Mutating a Minibinder Against Bacterial Acylphosphatase

The target is a bacterial acylphosphatase, with the sequence: MENERSGDGSKAGRGWRVEGRVQGVGFRWFVQEKATRLGLAGWVRNEADGSVRVEARGSPEAMARLEEALAVGPPSAEVRGVKEVPSRPVEEGEGFEIRHQGASR

The starting binder, which serves as the first reference, is: SEEYYRKVNTLVKEIAVLMENKLLDDAMELLTSFLEAFKKEYANDPELIKRAEIVVALLEEDVEEAMAKAAAQ

This is the structural model for those sequences.
């Protein structure tokens, strides 16, 4: 009987970094809206390098749909890439939140 | 790839213009023709085609919501 690391990914989430003209264009609200409609928990935040970081946890189908929603973005954005990155588990929570960048970095 | 994101960005902008001008049937036709052309161009990449299918489905939802709002007015 296997293997819990890969076979039991129900608690694992997925993470992404969105590159492009994606800050100051309503991107975090767009992501929150789409993720909430999909029933995903997690968060989105702006990064100091101009990218947007997204973490989501939920069904594989909802996460795949969110990934492509990141490629779409709101009309004022210009997404140049969506890269999957190592996920960090969200401690606990049921909703999808907008996080603000901490101290300026 | 960058080419994929460029095609998606162009589609999003064209759909937004059509929706702003209330040309909702034209927006649906554009989404259909985009996907048909995309499947031809990337016939050797079924995974990329599946990604494009999701993009088109997301935009179809937006257009359908706009159609519903227009019908309620």
């Amino acid at each position: 009987m296997e293997n819990e690391r890969s076979g039991d990914g129900s608690k694992a989430g997925r993470g992404w970094r969105v590159e492009g003209r994606v800050q100051g264009v309503g991107f975090r609200w767009f992501v929150q809206e789409k993720a909430t409609r999909l029933g995903l928990a997690g968060w989105v935040r702006n990064e100091a390098d101009g990218s947007v970081r997204v973490e989501a946890r939920g069904s594989p189908e909802a996460m795949a749909r969110l990934e492509e929603a990141l490629a779409v973005g709101p009309p004022s954005a210009e997404v140049r890439g969506v890269k999957e990155v190592p996920s960090r588990p969200v401690e606990e929570g049921e909703g999808f939140e907008i996080r603000h960048q901490g101290a300026s970095r | 790839s960058e080419e994929y994101y460029r095609k998606v960005n162009t589609l999003v902008k064209e759909i937004a213009v059509l929706m702003e001008n209330k040309l909702l049937d034209d927006a649906m036709e554009l989404l259909t023709s985009f996907l048909e052309a995309f499947k031809k161009e990337y016939a050797n990449d079924p995974e990329l085609i599946k990604r494009a299918e999701i993009v088109v489905a997301l935009l179809e939802e937006d257009v359908e919501e706009a159609m519903a709002k227009a019908a309620a007015q």

All the structures and outcomes described here are computed predictions, and none comes from an experiment.

Step 1. Problem: Tyr5, in the binder's first helix, rests against target Ala71, Arg80, Gly81 and Val82 and hydrogen-bonds to the Val82 backbone. What does Y5W do? Solution: Predicted affinity falls sharply, and the mutation is dropped. The model cannot place this binder with confidence. Tryptophan is still aromatic, but its wider ring system lacks the hydroxyl and may fit poorly against the target's strand.

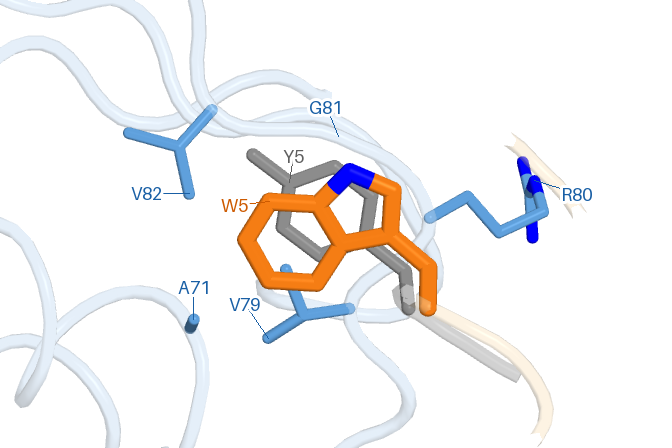
Y5W laid onto the reference pose beside target Ala71 and Val79 to Val82, with the old side chain gray, the new one orange and target residues blue. Throughout, dashed lines are the polar contacts of just the one model drawn; the text goes by what most predictions agree on, which may be fewer bonds.

Step 2. Problem: Leu58, in the binder's third helix, lies against Arg65, Glu68 and Ala69 of a target helix. How does L58F fare? Solution: It ranks far lower, leaving the reference unchanged. No reliable binding pose emerges. A rigid phenyl ring may be a poor match for a space between helices that suits leucine's branched shape.

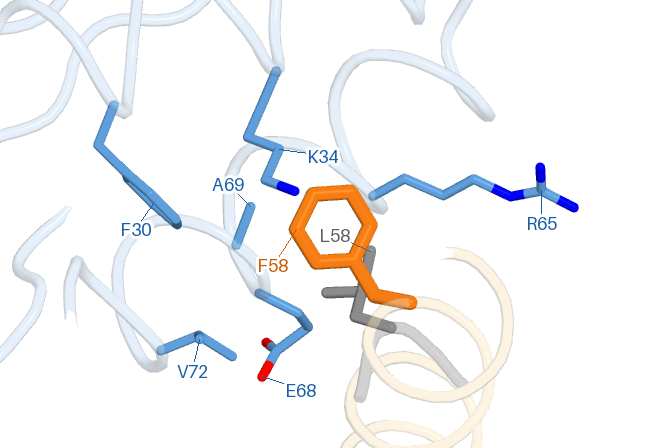
L58F with target residues including Arg65, Glu68, Ala69 and Val72.

Step 3. Problem: Binder Ala57, also in the third helix, only grazes target Arg65. What follows from A57E? Solution: Predicted affinity rises, and this design becomes the reference. Glu57 forms a salt bridge with Arg65. The gain probably comes from giving the arginine a polar partner where a methyl group had little to offer.

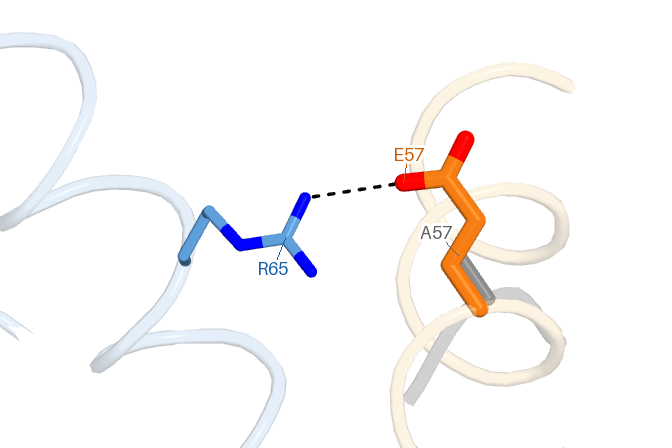
A57E with target Arg65.

Step 4. Problem: Val12, in the binder's first helix, makes a nonpolar contact with target Val72. What happens with V12K? Solution: Predicted affinity is higher, so Lys12 is carried forward. It packs against target Val72, Pro74 and Pro75 and hydrogen-bonds to the backbone of Val72, Pro74 and Ala77. Lysine seems to do two jobs where the target's helix gives way to a loop: its carbon chain preserves the nonpolar contact, while its amino group reaches backbone carbonyls that valine cannot bond with.

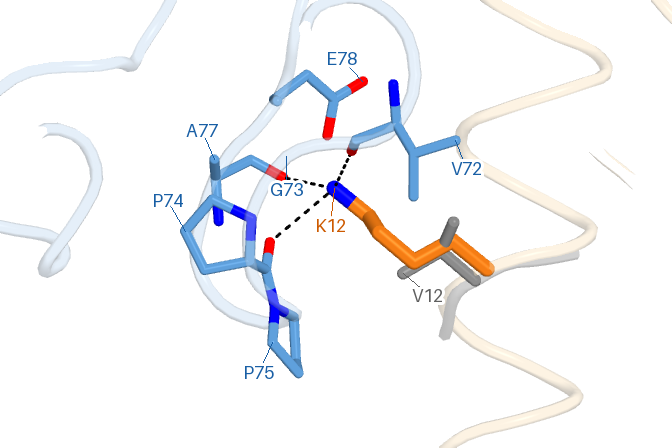
V12K with target Val72, Gly73, Pro74, Pro75, Ala77 and Glu78.

Step 5. Problem: In this reference, binder Tyr5 touches target Ala71 and the strand from Val79 to Val82, and still bonds to the Val82 backbone. What is the effect of Y5S? Solution: The design ranks much lower and is set aside. Its position on the target is uncertain. Serine keeps a hydroxyl, but is probably too short to deliver it to the same spot or to cover the surface under the ring.

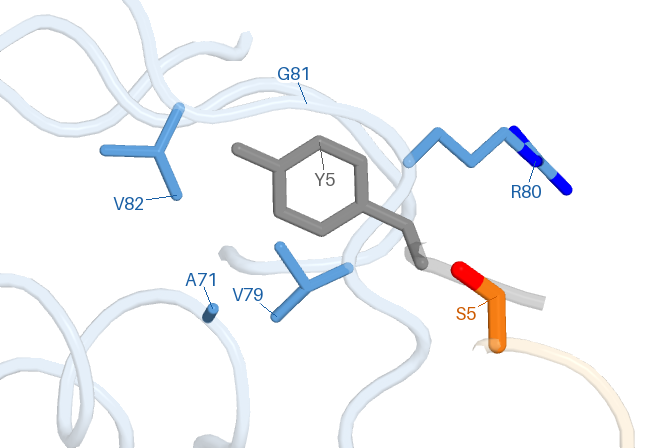
Y5S with target Ala71 and Val79 to Val82.

Step 6. Problem: Binder Lys12 bonds to the target backbone at Val72, Pro74 and Ala77, while Asp62, in the binder's third helix, forms a salt bridge with target Lys34. How do K12Y and D62E fare together? Solution: Predicted affinity is far lower, and neither is kept. There is no dependable pose to inspect. Tyrosine may be unable to reproduce lysine's backbone bonds, and the longer glutamate may misplace its charge, but this step cannot separate their effects.

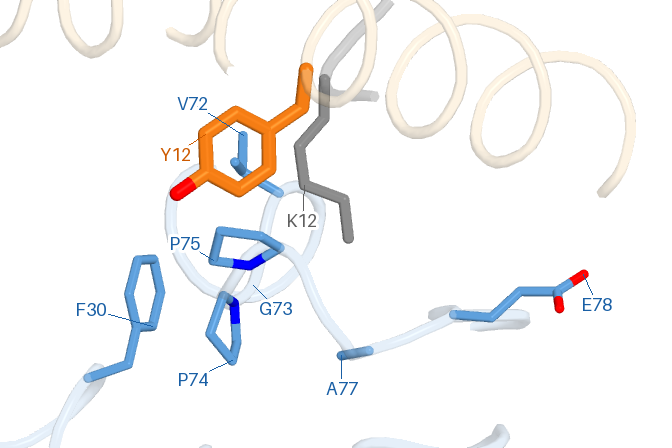
K12Y with target residues including Val72, Pro74, Pro75 and Ala77.

Step 7. Problem: Binder Tyr5 lies across target Ala71 and Val79 to Val82. What if Y5N puts an amide there? Solution: Predicted affinity falls steeply, so tyrosine stays. The model again finds no convincing placement. Asparagine can make hydrogen bonds, but likely lacks the reach and broad packing face of the ring.

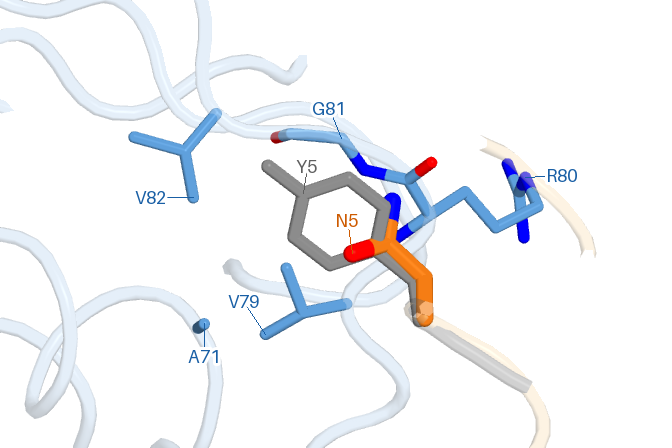
Y5N laid onto the reference pose, with target Ala71 and Val79 to Val82.

Step 8. Problem: Lys13, in the binder's first helix, forms a salt bridge with target Glu78 and sits near the like-charged target Arg21. Val55, in its third helix, packs against target Val72. What comes of K13R with V55T? Solution: The pair ranks far lower and is discarded. Arg13 and Thr55 keep the same partners, but binder Ile54 loses touch with target Arg65, and binder Glu65 comes close to the like-charged target Glu33. These shifts only partly explain so large a loss. Threonine's hydroxyl may be unwelcome against Val72, though neither mutation is tested alone.

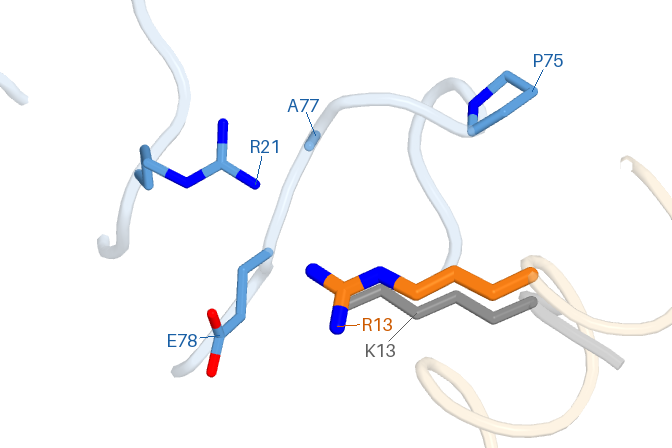
K13R with target Arg21, Pro75, Ala77 and Glu78.

Step 9. Problem: Binder Tyr5 covers the target strand around Gly81, and binder Leu58 now touches target Glu68 and Ala69. What happens when Y5W and L58F are combined? Solution: Predicted affinity is much lower, and the reference stands. The complex cannot be modelled confidently. Each mutation was costly alone, and nothing suggests that one larger ring makes room for the other.

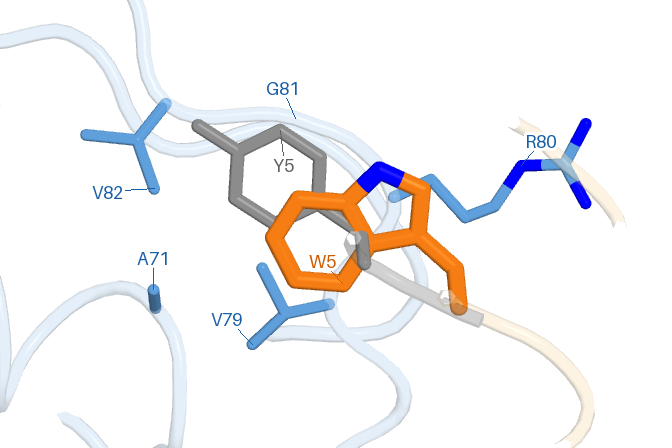
Y5W with target Ala71 and Val79 to Val82.

Step 10. Problem: Binder Leu58 contacts target Glu68 and Ala69. What does removing its side chain with L58G do? Solution: The design ranks far below the reference and is dropped. It has no trustworthy pose. Glycine removes the packing surface and tends to destabilize helices. Taken with the phenylalanine result, this suggests a site that needs filling by a side chain of a particular size and shape.

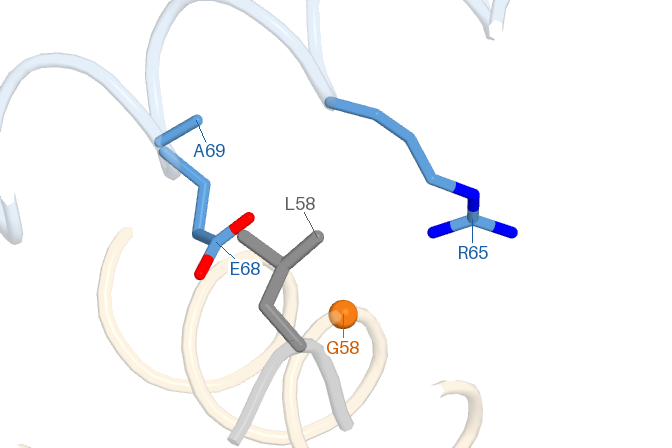
L58G with target Arg65, Glu68 and Ala69.

Step 11. Problem: Binder Lys12 bonds to the target backbone at Val72, Pro74 and Ala77, and binder Leu58 rests on target Glu68 and Ala69. How does K12R with L58F compare? Solution: Predicted affinity falls a long way, so both are left behind. Arg12 retains lysine's contacts, adds a bond to the target Pro75 backbone and touches target Gly73. Phe58 trades Glu68 for Arg65, and binder Glu61 loses its salt bridge to that arginine. L58F is the likelier cause, given its showing alone, and the worth of Arg12 remains unknown.

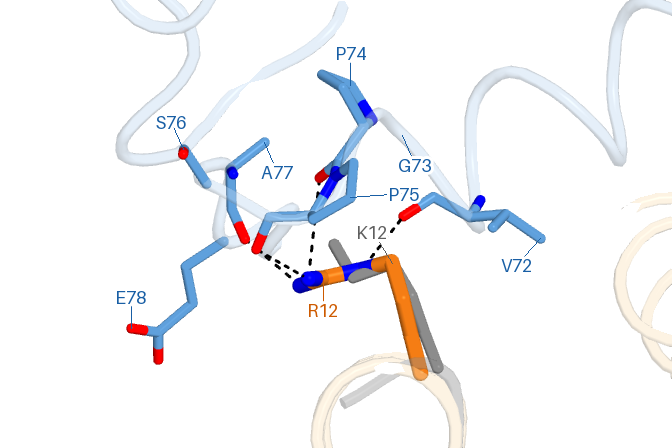
K12R with the target stretch from Val72 to Glu78.

Step 12. Problem: Ala16, in the binder's first helix, just brushes Pro75 in the target's loop. What is the result of A16I? Solution: It ranks higher and becomes the new reference. Ile16 packs against Pro75, which binder Lys12 no longer touches, and binder Lys13 is no longer close to target Arg21. The larger hydrophobic side chain probably helps by covering the proline's nonpolar ring, perhaps aided by reduced charge repulsion.

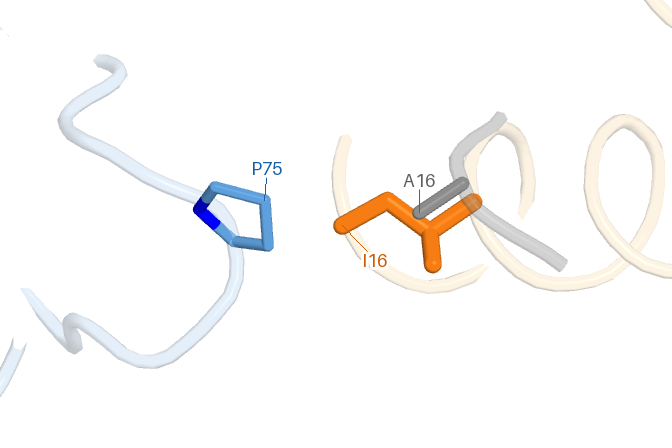
A16I with target Pro75.

Step 13. Problem: Binder Val55 sits against target Val72. What does V55N do on its own? Solution: Predicted affinity is far lower, and valine is retained. The binder's placement becomes unreliable. An amide facing a hydrophobic side chain would likely shed water without gaining a bonding partner, which fits the earlier suspicion about threonine here.

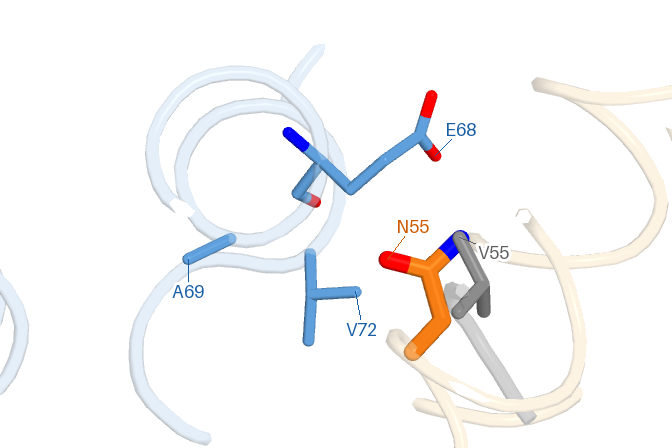
V55N with target Glu68, Ala69 and Val72.

Step 14. Problem: Thr10, in the binder's first helix, and Leu23, in one of its loops, have no consistent contact with the target. What do T10S and L23N do together? Solution: Predicted affinity is about the same, and the reference stays. Neither new residue engages the target, which probably explains why the pair matters so little.

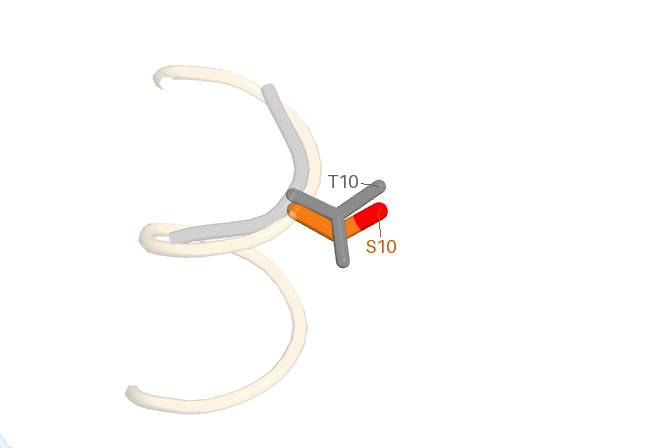
T10S, with no target residue near enough to be drawn.

Step 15. Problem: With Ile16 in place, binder Leu58 packs against target Arg65, Glu68 and Ala69. How does L58F fare in this setting? Solution: It again ranks far lower and is not adopted. Phe58 touches the same target residues, but binder Ile54 loses its contact with Arg65. The ring may disturb the fit of neighbouring side chains, although the contacts alone do not account for the size of the drop.

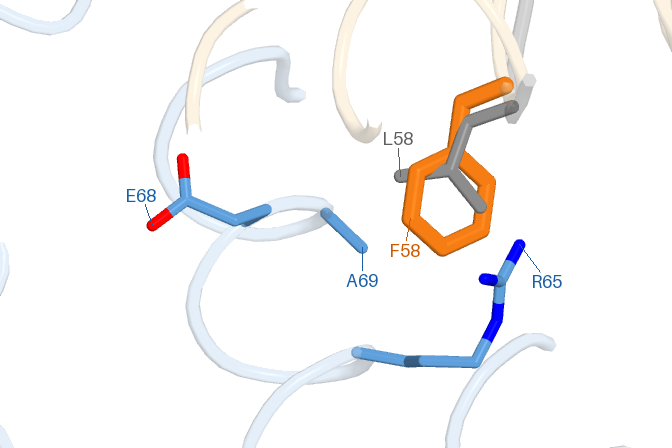
L58F with target Arg65, Glu68 and Ala69.

Step 16. Problem: Binder Lys13 forms a salt bridge with target Glu78. What changes with K13Y? Solution: The design ranks about level with the reference, so Lys13 remains. Tyr13 gives up the salt bridge and hydrogen-bonds to the backbone of target Ala77. Either the two interactions are of similar value or this position contributes little.

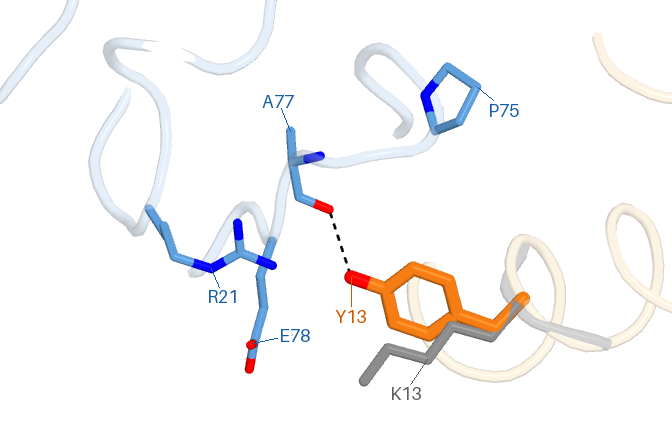
K13Y with target Arg21, Pro75, Ala77 and Glu78.

Step 17. Problem: Asn9, in the binder's first helix, touches target Glu78 and hydrogen-bonds to the target Val79 backbone, while binder Glu57 pairs with target Arg65. What follows from N9Y with E57S? Solution: Predicted affinity rises, and both mutations enter the reference. Tyr9 packs against Glu78 without the backbone bond, Ser57 hydrogen-bonds to Arg65, and binder Lys13 loses its salt bridge to Glu78. The contacts offer no clear explanation. Tyrosine may cover more surface while serine remains an adequate polar partner for the arginine, but neither can be credited alone.

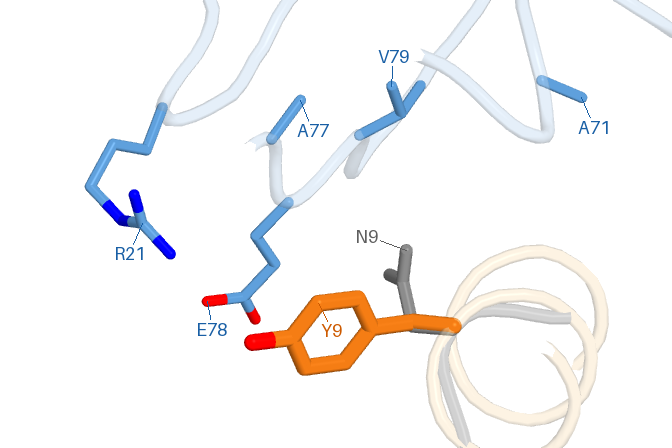
N9Y with target Arg21, Ala71, Ala77, Glu78 and Val79.

Step 18. Problem: Binder Tyr5 packs against target Ala71, Arg80, Gly81 and Val82 and bonds to the Val82 backbone. With Arg80 nearby, what does the negative charge of Y5D do? Solution: Predicted affinity falls heavily, and the mutation is rejected. No pose is predicted with confidence. Any attraction to Arg80 apparently cannot replace tyrosine's fit, in keeping with the other substitutions here.

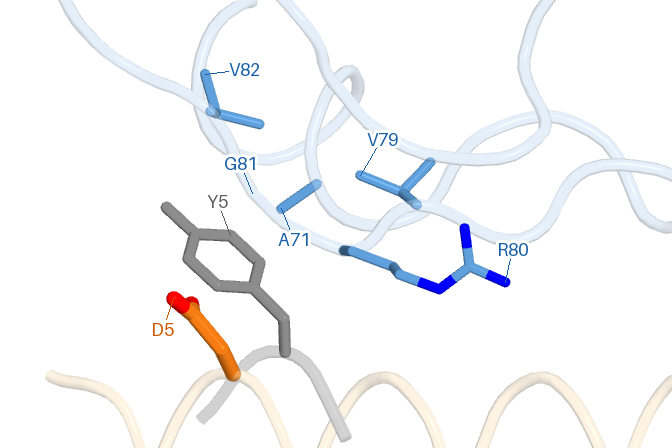
Y5D with target Ala71 and Val79 to Val82.

The best design overall is the reference from step 17. It carries N9Y, V12K, A16I and A57S relative to the start, ranks far higher, and has a confidently predicted interface.

Its sequence is: SEEYYRKVYTLKKEIIVLMENKLLDDAMELLTSFLEAFKKEYANDPELIKRAEIVVSLLEEDVEEAMAKAAAQ

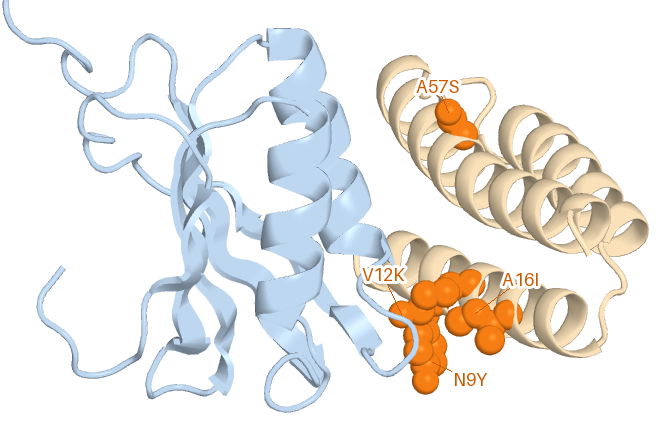
The final complex, with the target pale blue, the binder pale orange and the side chains that differ from the start shown as orange spheres.

What does this target want from a binder? On the binder's first helix, the predictions favor tyrosine at position 5, lying against target Ala71 and Arg80 to Val82 and bonding to the Val82 backbone. They favor lysine at 12, which reaches the target backbone at Val72, Pro74 and Ala77, and a hydrophobic side chain such as isoleucine at 16 to cover target Pro75. Tyrosine at 9, against target Glu78, is supported only in combination with Ser57.

On the third helix, the predictions favor leucine at 58 against target Arg65, Glu68 and Ala69, valine at 55 against target Val72, and a polar partner for Arg65 at 57. Other modelled contacts were never tested directly: binder Val8 packs on target Val72, binder Tyr4, Arg51 and Ile54 meet target Glu68, and binder Glu61 and Glu65 form salt bridges with target Arg65 and Arg37, respectively.

The predictions argue against tryptophan or small polar residues at binder position 5, phenylalanine or glycine at 58, and polar side chains at 55, most clearly asparagine. They also disfavor K12Y paired with D62E. There appears to be more freedom at positions 10 and 23, and position 13 accepts tyrosine about as well as lysine.